# Fitting a nanobody to a bacterial MIP18 family-like protein

A tyrosine on a beta strand marks this site on the target, a bacterial MIP18 family-like domain-containing protein. The binder is a nanobody, and numbering runs sequentially along each chain. All structures and outcomes here are computed, not measured.

Target: MPDSKTVWNALAQIPDPEFGVNLVDLGLIYSVECADNGDVAVVMTLTTPTCPSGSWMYEGVKTAVEQLPGVGAVKVDLVFEPRWTTDMLSDAARQQLGTPRE

Starting binder: QLQLVESGGGLVQPGGSLRLSCEASGFTLRLHAMGWYRQAPGKQRELVAFIYTLGNTVYADSVKGRFTISRDNAKNTVYLQMNSLRPEDTAIYYCAKKDPFNPNIRRTEGNYWGKGTPVTVSS

Structure prediction before any mutation:
């Protein structure tokens, strides 16, 4: 059965197609929770609510988690509260994108 | 064996402050989305503040700018700092472990709840 760290690492391998930064470093993954039976819940967002790649990023996340050993059902929920902001970028993502810390 | 124990409630004057604590046992708090909810007499339980496993937060409009949710993972505790308290904040405040498979943070189905801590704001 996967632990949450395994799921976070798998999600960190998925680049955002617009920015080329992985979803975790962008701060797009709000929650990962793993149940004892192997079911996984992911709550994620998009950089904008109208992002044209949103549906395939959602499907990409679901597929990537489903392929992990011992994973049962996967639920991915797309939320926009709180709205994503550049404050959610990791330090690595800020450096890669050249975004000022303020 | 899951437990959520709230503390820090009490009687306070309008404009005052309180800090609520919710100590978790039987699970690692950092790995779960958590929230503070409140219920006034004759009303439904409503969301006050929420924190996702990433650490980002959501607040009810009525408390935004006055209340702050935070957590201390080393103490397995989530906090609600309540400033500029008003009589309409009078309620029993509940800590909740969110059911990850019922993701609407304003719905309460499937949540695990503490016993609550009463807060009264009155002169």
């Amino acid at each position: 059965m996967p632990d949450s760290k395994t799921v976070w690492n798998a999600l960190a391998q998925i680049p955002d197609p617009e920015f080329g930064v992985n979803l975790v470093d962008l701060g797009l993954i709000y929650s990962v929770e793993c149940a004892d039976n192997g079911d996984v819940a992911v709550v994620m967002t998009l950089t904008t609510p109208t992002c044209p790649s949103g549906s395939w990023m959602y499907e990409g996340v679901k597929t990537a988690v489903e392929q992990l050993p011992g994973v049962g059902a996967v639920k991915v929920d797309l939320v926009f509260e709180p709205r994503w902001t550049t404050d959610m970028l990791s330090d690595a993502a800020r450096q890669q994108l050249g975004t000022p810390r303020e | 064996q899951l437990q959520l124990v709230e503390s820090g409630g009490g009687l306070v004057q309008p404009g005052g402050s309180l800090r609520l604590s919710c100590e978790a046992s039987g699970f690692t708090l950092r790995l779960h989305a958590m929230g503070w909810y409140r219920q006034a007499p004759g009303k439904q339980r409503e969301l006050v503040a929420f924190i996702y496993t990433l650490g980002n937060t959501v607040y009810a409009d009525s408390v935004k700018g006055r209340f702050t949710i935070s957590r201390d993972n080393a103490k397995n505790t989530v906090y609600l700092q309540m400033n500029s308290l008003r009589p309409e904040d009078t309620a029993i405040y509940y800590c909740a472990k969110k059911d990850p498979f019922n993701p609407n943070i304003r719905r309460t189905e499937g949540n695990y709840w503490g016993k609550g801590t009463p807060v009264t704001v009155s002169s």

The binder's CDR2 loop lies against that tyrosine, target Tyr30. CDR1 meets target Glu33, and CDR3 reaches across neighbouring strands. Each design is compared with the parent, the best binder so far.

## 1. Position 54

In a word, the prediction for glycine in place of Leu54 is better, and by far. This CDR2 residue stops packing against target Tyr30 but keeps their backbone hydrogen bond, while binder Tyr52 gains contact with target Ser31. Removing bulk may let the loop settle closer. This design becomes the parent.

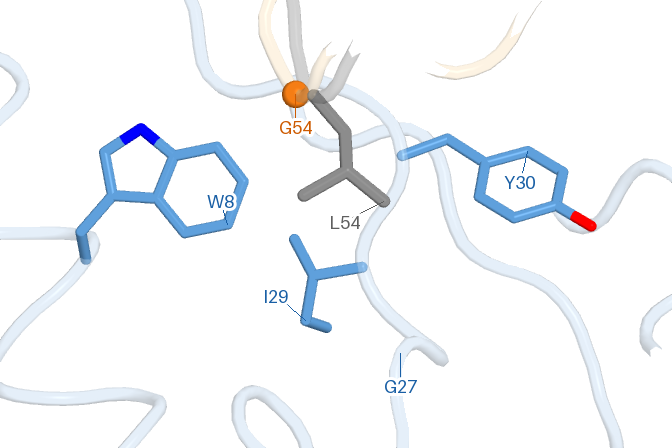
Glycine in place of Leu54 near target Trp8 and Tyr30, with the old residue gray, the new orange and the target blue. The close-ups each come from a single predicted structure, whose polar contacts are dashed; some don't hold up in repeat predictions, and the text doesn't count them.

## 2. Positions 52 and 53

Given asparagine in place of Tyr52 and serine in place of Thr53, the binder is predicted to bind far worse. In the parent, Tyr52 rests against target Tyr30, Ser31 and Pro82, while Thr53 hydrogen-bonds to target Ser31 and Val32. The variant has no reliable placement, perhaps because smaller side chains underfill this surface.

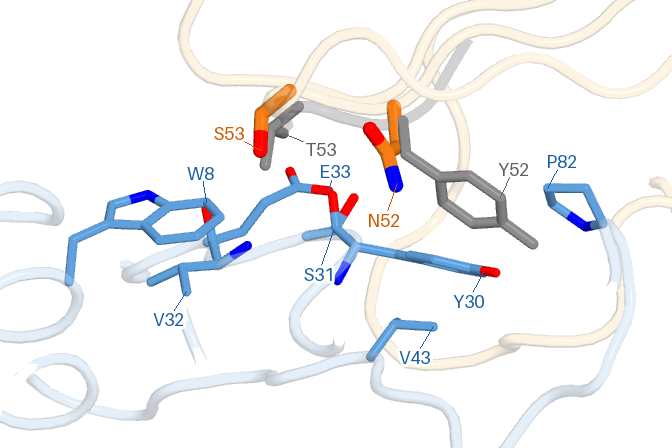
Asparagine 52 and serine 53, overlaid on the parent's pose near target Tyr30, Ser31 and Pro82.

## 3. Position 52

Isoleucine in place of Tyr52 versus the parent: a large predicted advantage to the parent. No convincing complex emerges. A branched side chain probably cannot reproduce the flat ring's fit against target Tyr30 and Pro82.

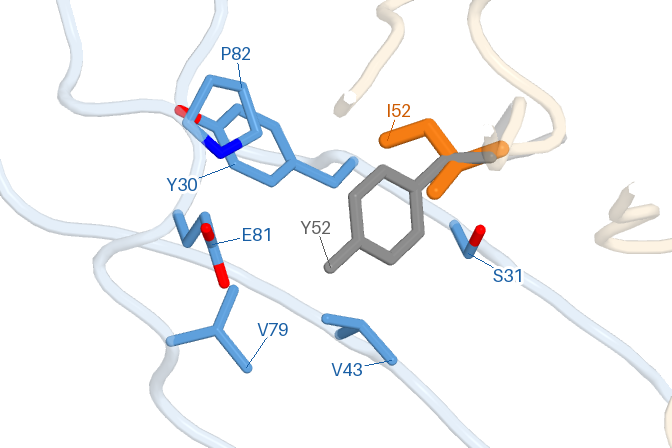
Isoleucine 52, overlaid on the parent's pose near target Tyr30 and Pro82.

## 4. Position 101

If the binder takes on aspartate in place of Phe101, its modelled engagement is severely impaired. The parent's CDR3 ring covers target Asp39, Val40, Ala41 and Lys75. The variant's placement is uncertain, but aspartate plausibly sacrifices nonpolar packing and repels Asp39.

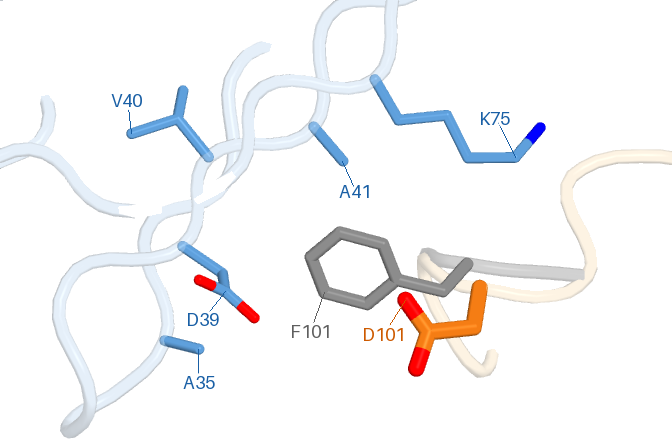
Aspartate 101, overlaid on the parent's pose near target Asp39, Ala41 and Lys75.

## 5. Position 52

For phenylalanine in place of Tyr52, the model expects binding to fall sharply. The ring still meets target Tyr30 and Pro82, but the hydrogen bond to the target's Glu81 backbone disappears, as does one between binder Thr53 and target Ser31. The hydroxyl may help seat the loop.

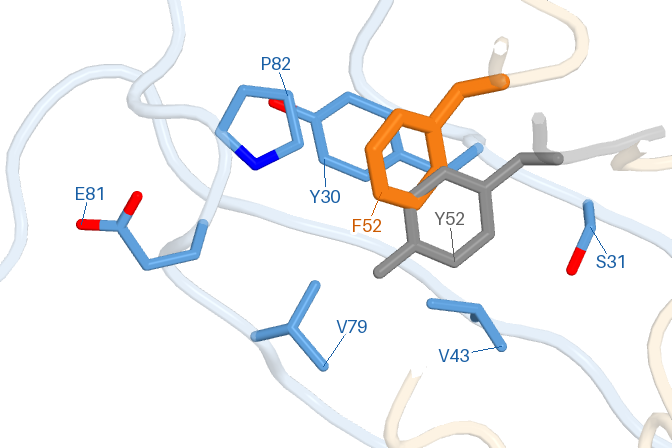
Phenylalanine 52 beside target Tyr30, Glu81 and Pro82.

## 6. Position 55

The one-word forecast for lysine in place of Gly55 is neutral. The CDR2 glycine only grazes target Tyr30, and lysine finds no lasting partner, probably facing solvent. The parent stays.

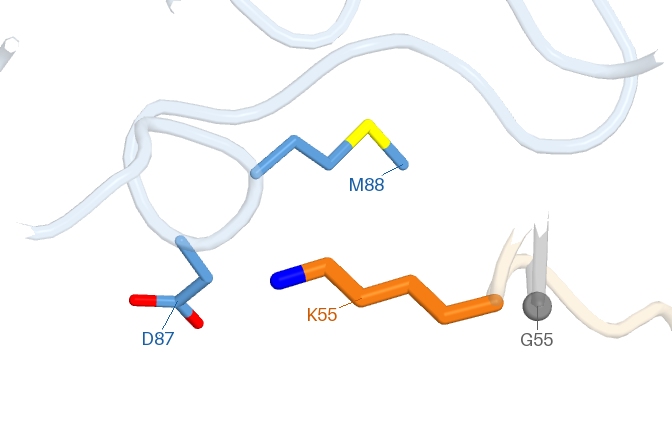
Lysine 55 with target Asp87 and Met88.

## 7. Position 105

Given proline in place of Ile105, the binder is expected to bind about as before. This CDR3 isoleucine merely brushes target Glu81, and proline makes no persistent contact, suggesting a peripheral position. The change is not kept.

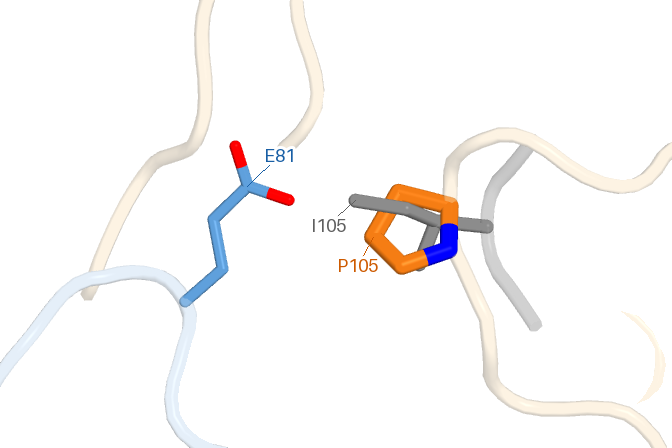
Proline 105 with target Glu81.

## 8. Positions 31 and 103

Arginine in place of Leu31 and lysine in place of Pro103 versus the parent: predicted advantage to the variant. Residue 31, in CDR1, still only skims the target. Residue 103 still touches target Asp77, whose charge may suit lysine, though neither change is tested alone.

Binder Tyr52 gains contact with target Val43, and binder Phe101 with target Ala35. Tyr52 also loses its hydrogen bond to target Glu81, so that bond may not explain the preference for tyrosine. Both changes carry forward.

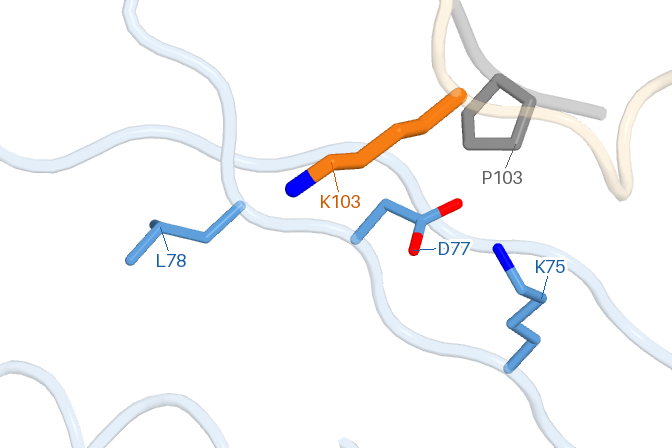
Lysine 103 near target Asp77 and Leu78.

## 9. Positions 32 and 53

With glycine in place of His32 and methionine in place of Thr53, predicted engagement is greatly impaired. The changes remove side chains that hydrogen-bond to target Glu33, Ser31 and Val32. Either loss could explain why no dependable pose is found.

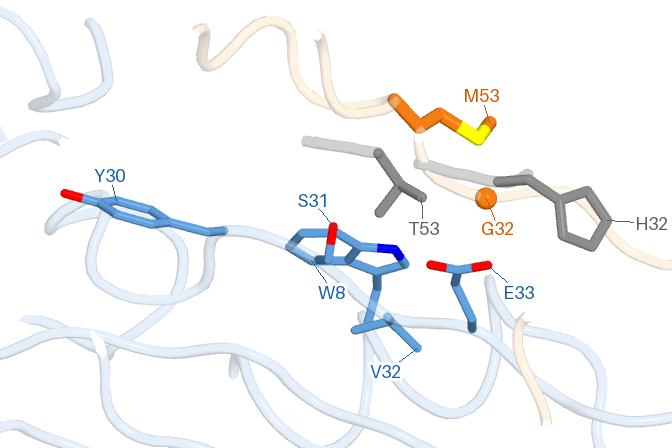
Glycine 32 and methionine 53, overlaid on the parent's pose near target Ser31 and Glu33.

## 10. Positions 53 and 58

For valine in place of Thr53 and glutamate in place of Val58, the model expects binding to fall steeply. Valine keeps threonine's shape but lacks its hydrogen-bonding hydroxyl, and glutamate puts negative charge where Val58 touches target Glu81. With the pose unresolved, either could be responsible.

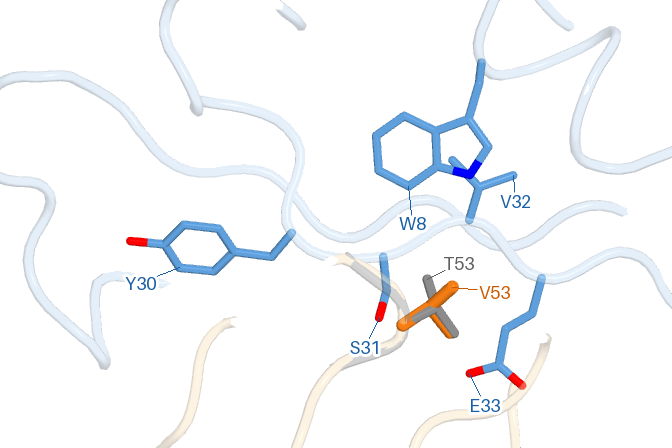
Valine 53, overlaid on the parent's pose near target Ser31 and Val32.

## 11. Positions 54 and 101

Summed up in a word, glutamine in place of Gly54 with tyrosine in place of Phe101 is predicted worse. Glutamine adds packing against target Trp8 and Tyr30, but binder Tyr52 loses target Ser31. Tyr101 retains only target Ala41 and Lys75. Crowding in CDR2 or poorer ring seating could each contribute.

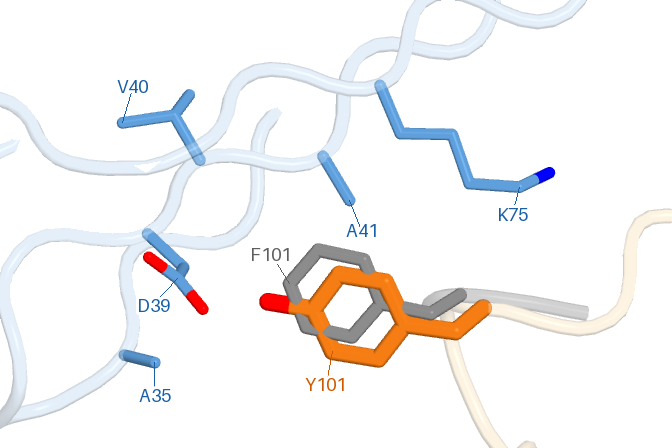
Tyrosine 101 near target Ala41 and Lys75.

## 12. Positions 31 and 56

Given leucine in place of Arg31 and proline in place of Asn56, the binder is predicted to bind better. The restored leucine remains marginal, and proline meets target Tyr30 and Pro82 as asparagine does, so contacts do not explain the gain. Proline may stiffen CDR2, but its effect is not isolated. This design becomes the parent.

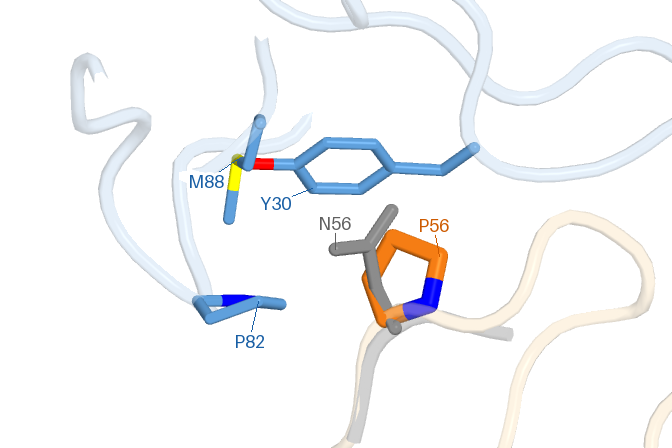
Proline 56 beside target Tyr30 and Pro82.

## 13. Position 101

Tryptophan in place of Phe101 versus the parent: a predicted tie. The larger ring keeps target Asp39, Val40 and Lys75 but gives up Ala35 and Ala41. Its broader face may compensate. Phenylalanine stays.

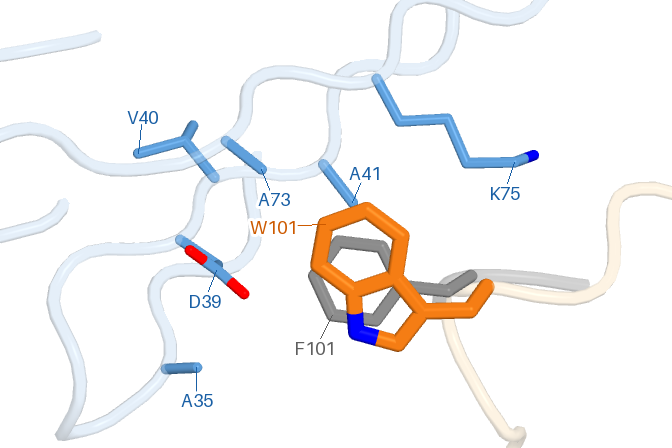
Tryptophan 101 near target Asp39, Val40 and Lys75.

## 14. Positions 56 and 104

If the binder takes on asparagine in place of Pro56 and aspartate in place of Asn104, computed engagement suffers badly. No trustworthy pose results. The reversion removes proline from beside target Tyr30 and Pro82. Asn104 in CDR3 has no stable contact to lose, but added negative charge may be unwelcome near this acidic site.

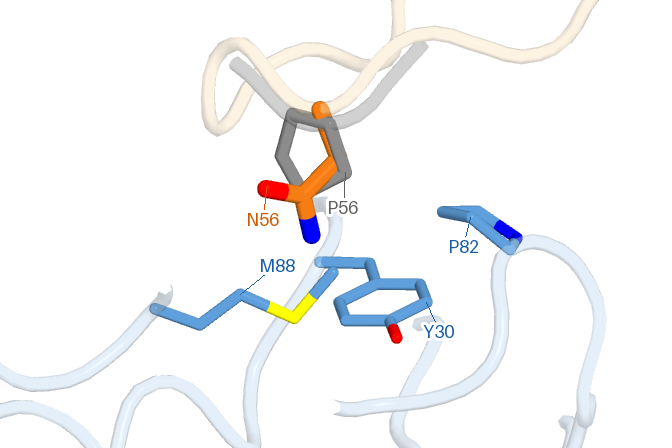
Asparagine 56, overlaid on the parent's pose near target Tyr30 and Pro82.

## 15. Positions 55 and 58

For leucine in place of Gly55 and tyrosine in place of Val58, binding is expected to drop greatly. The variant cannot be placed reliably. Since position 55 tolerates lysine, suspicion falls on the bulky ring beside target Glu81, though the pair leaves this unsettled.

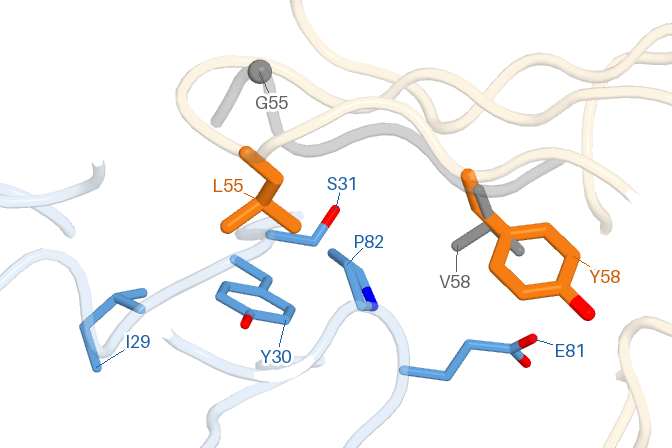
Leucine 55 and tyrosine 58, overlaid on the parent's pose near target Tyr30 and Glu81.

## 16. Positions 54 and 58

In brief, the prediction for methionine in place of Gly54 and lysine in place of Val58 is far worse. Methionine adds contact with target Trp8 and Tyr30, and residue 58 still meets target Glu81. However, binder Tyr52 loses target Ser31, and binder Lys103 loses its hydrogen bond to the target's Leu78 backbone and its contact with Val79. Bulk at 54 may shift the whole binder, although Lys58 could contribute.

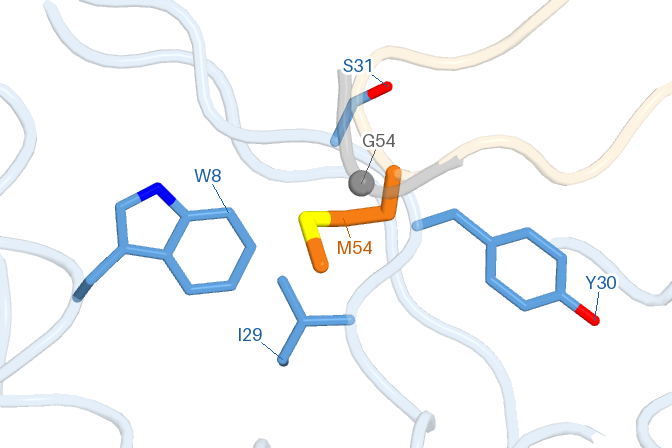
Methionine 54 beside target Trp8 and Tyr30.

## 17. Positions 101 and 106

Given glutamate in place of Phe101 and lysine in place of Arg106, the binder is expected to bind much worse. The ring's packing vanishes, leaving residue 101 a backbone hydrogen bond to target Lys75. Lysine, perhaps too short, fails to keep arginine's salt bridge with target Glu81.

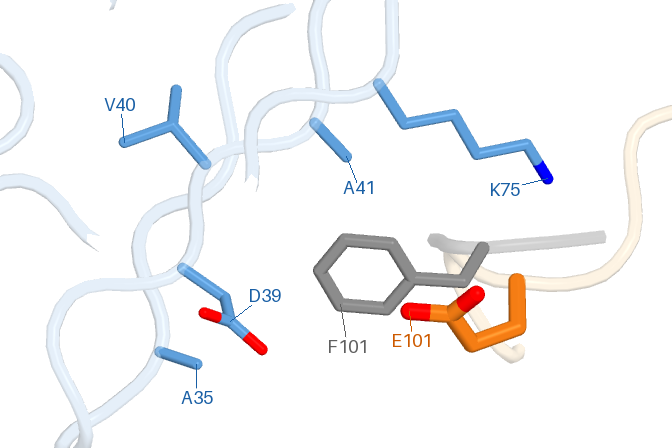
Glutamate 101 near target Asp39 and Lys75.

## 18. Positions 53 and 100

Aspartate in place of Thr53 and arginine in place of Pro100 versus the parent: a large predicted advantage to the parent. Residue 53 loses its hydrogen bonds to target Ser31. Arginine reaches beyond target Glu33 to Ala35 and Ala41, while binder Phe101 loses target Ala35 and Asp39, and binder Ala33 loses its backbone bond to Glu33. The new contacts seem to displace more useful ones.

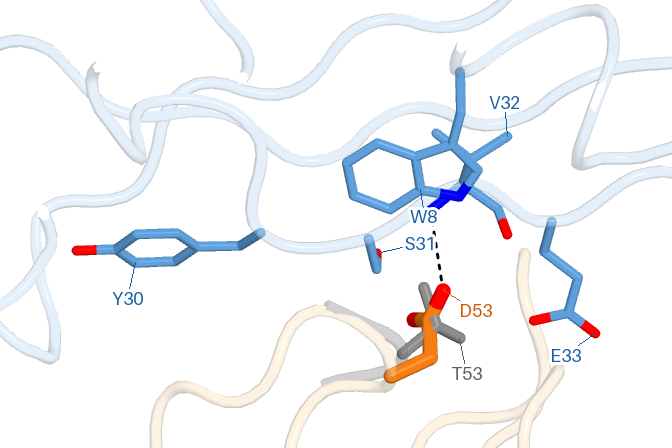
Aspartate 53 near target Ser31, Val32 and Glu33.

## What this target wants

Design 12 ranks best overall, with predicted binding far better than the start's. It differs from the start by Gly54, Pro56 and Lys103.

Final binder: QLQLVESGGGLVQPGGSLRLSCEASGFTLRLHAMGWYRQAPGKQRELVAFIYTGGPTVYADSVKGRFTISRDNAKNTVYLQMNSLRPEDTAIYYCAKKDPFNKNIRRTEGNYWGKGTPVTVSS

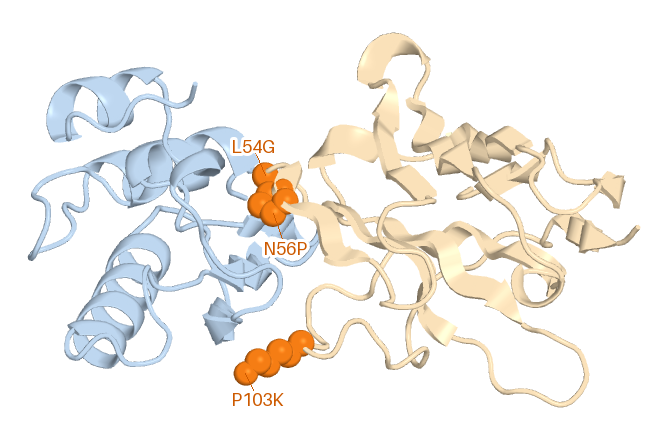
The final complex, target pale blue and binder pale orange, with side chains that differ from the start as orange spheres.

The predictions favor a compact CDR2 against the target strand from Tyr30 to Glu33: tyrosine at 52 for packing, threonine at 53 for hydrogen bonds, and glycine at 54 for backbone pairing without bulk. Binder Pro56 and Val58 cover target Tyr30, Pro82 and Glu81, while binder His32 and Ala33 hydrogen-bond to target Glu33.

In CDR3, they favor phenylalanine or tryptophan at 101, lysine at 103 beside target Asp77, and arginine at 106 opposite target Glu81. Single changes support the preferences at 52, 54 and 101, whereas the others rest on paired changes or contacts. Positions 55 and 105 each tolerate the lone substitution tried.

The predictions argue against replacing Tyr52 or Thr53, enlarging residue 54, and bringing acidic side chains to this already acidic surface.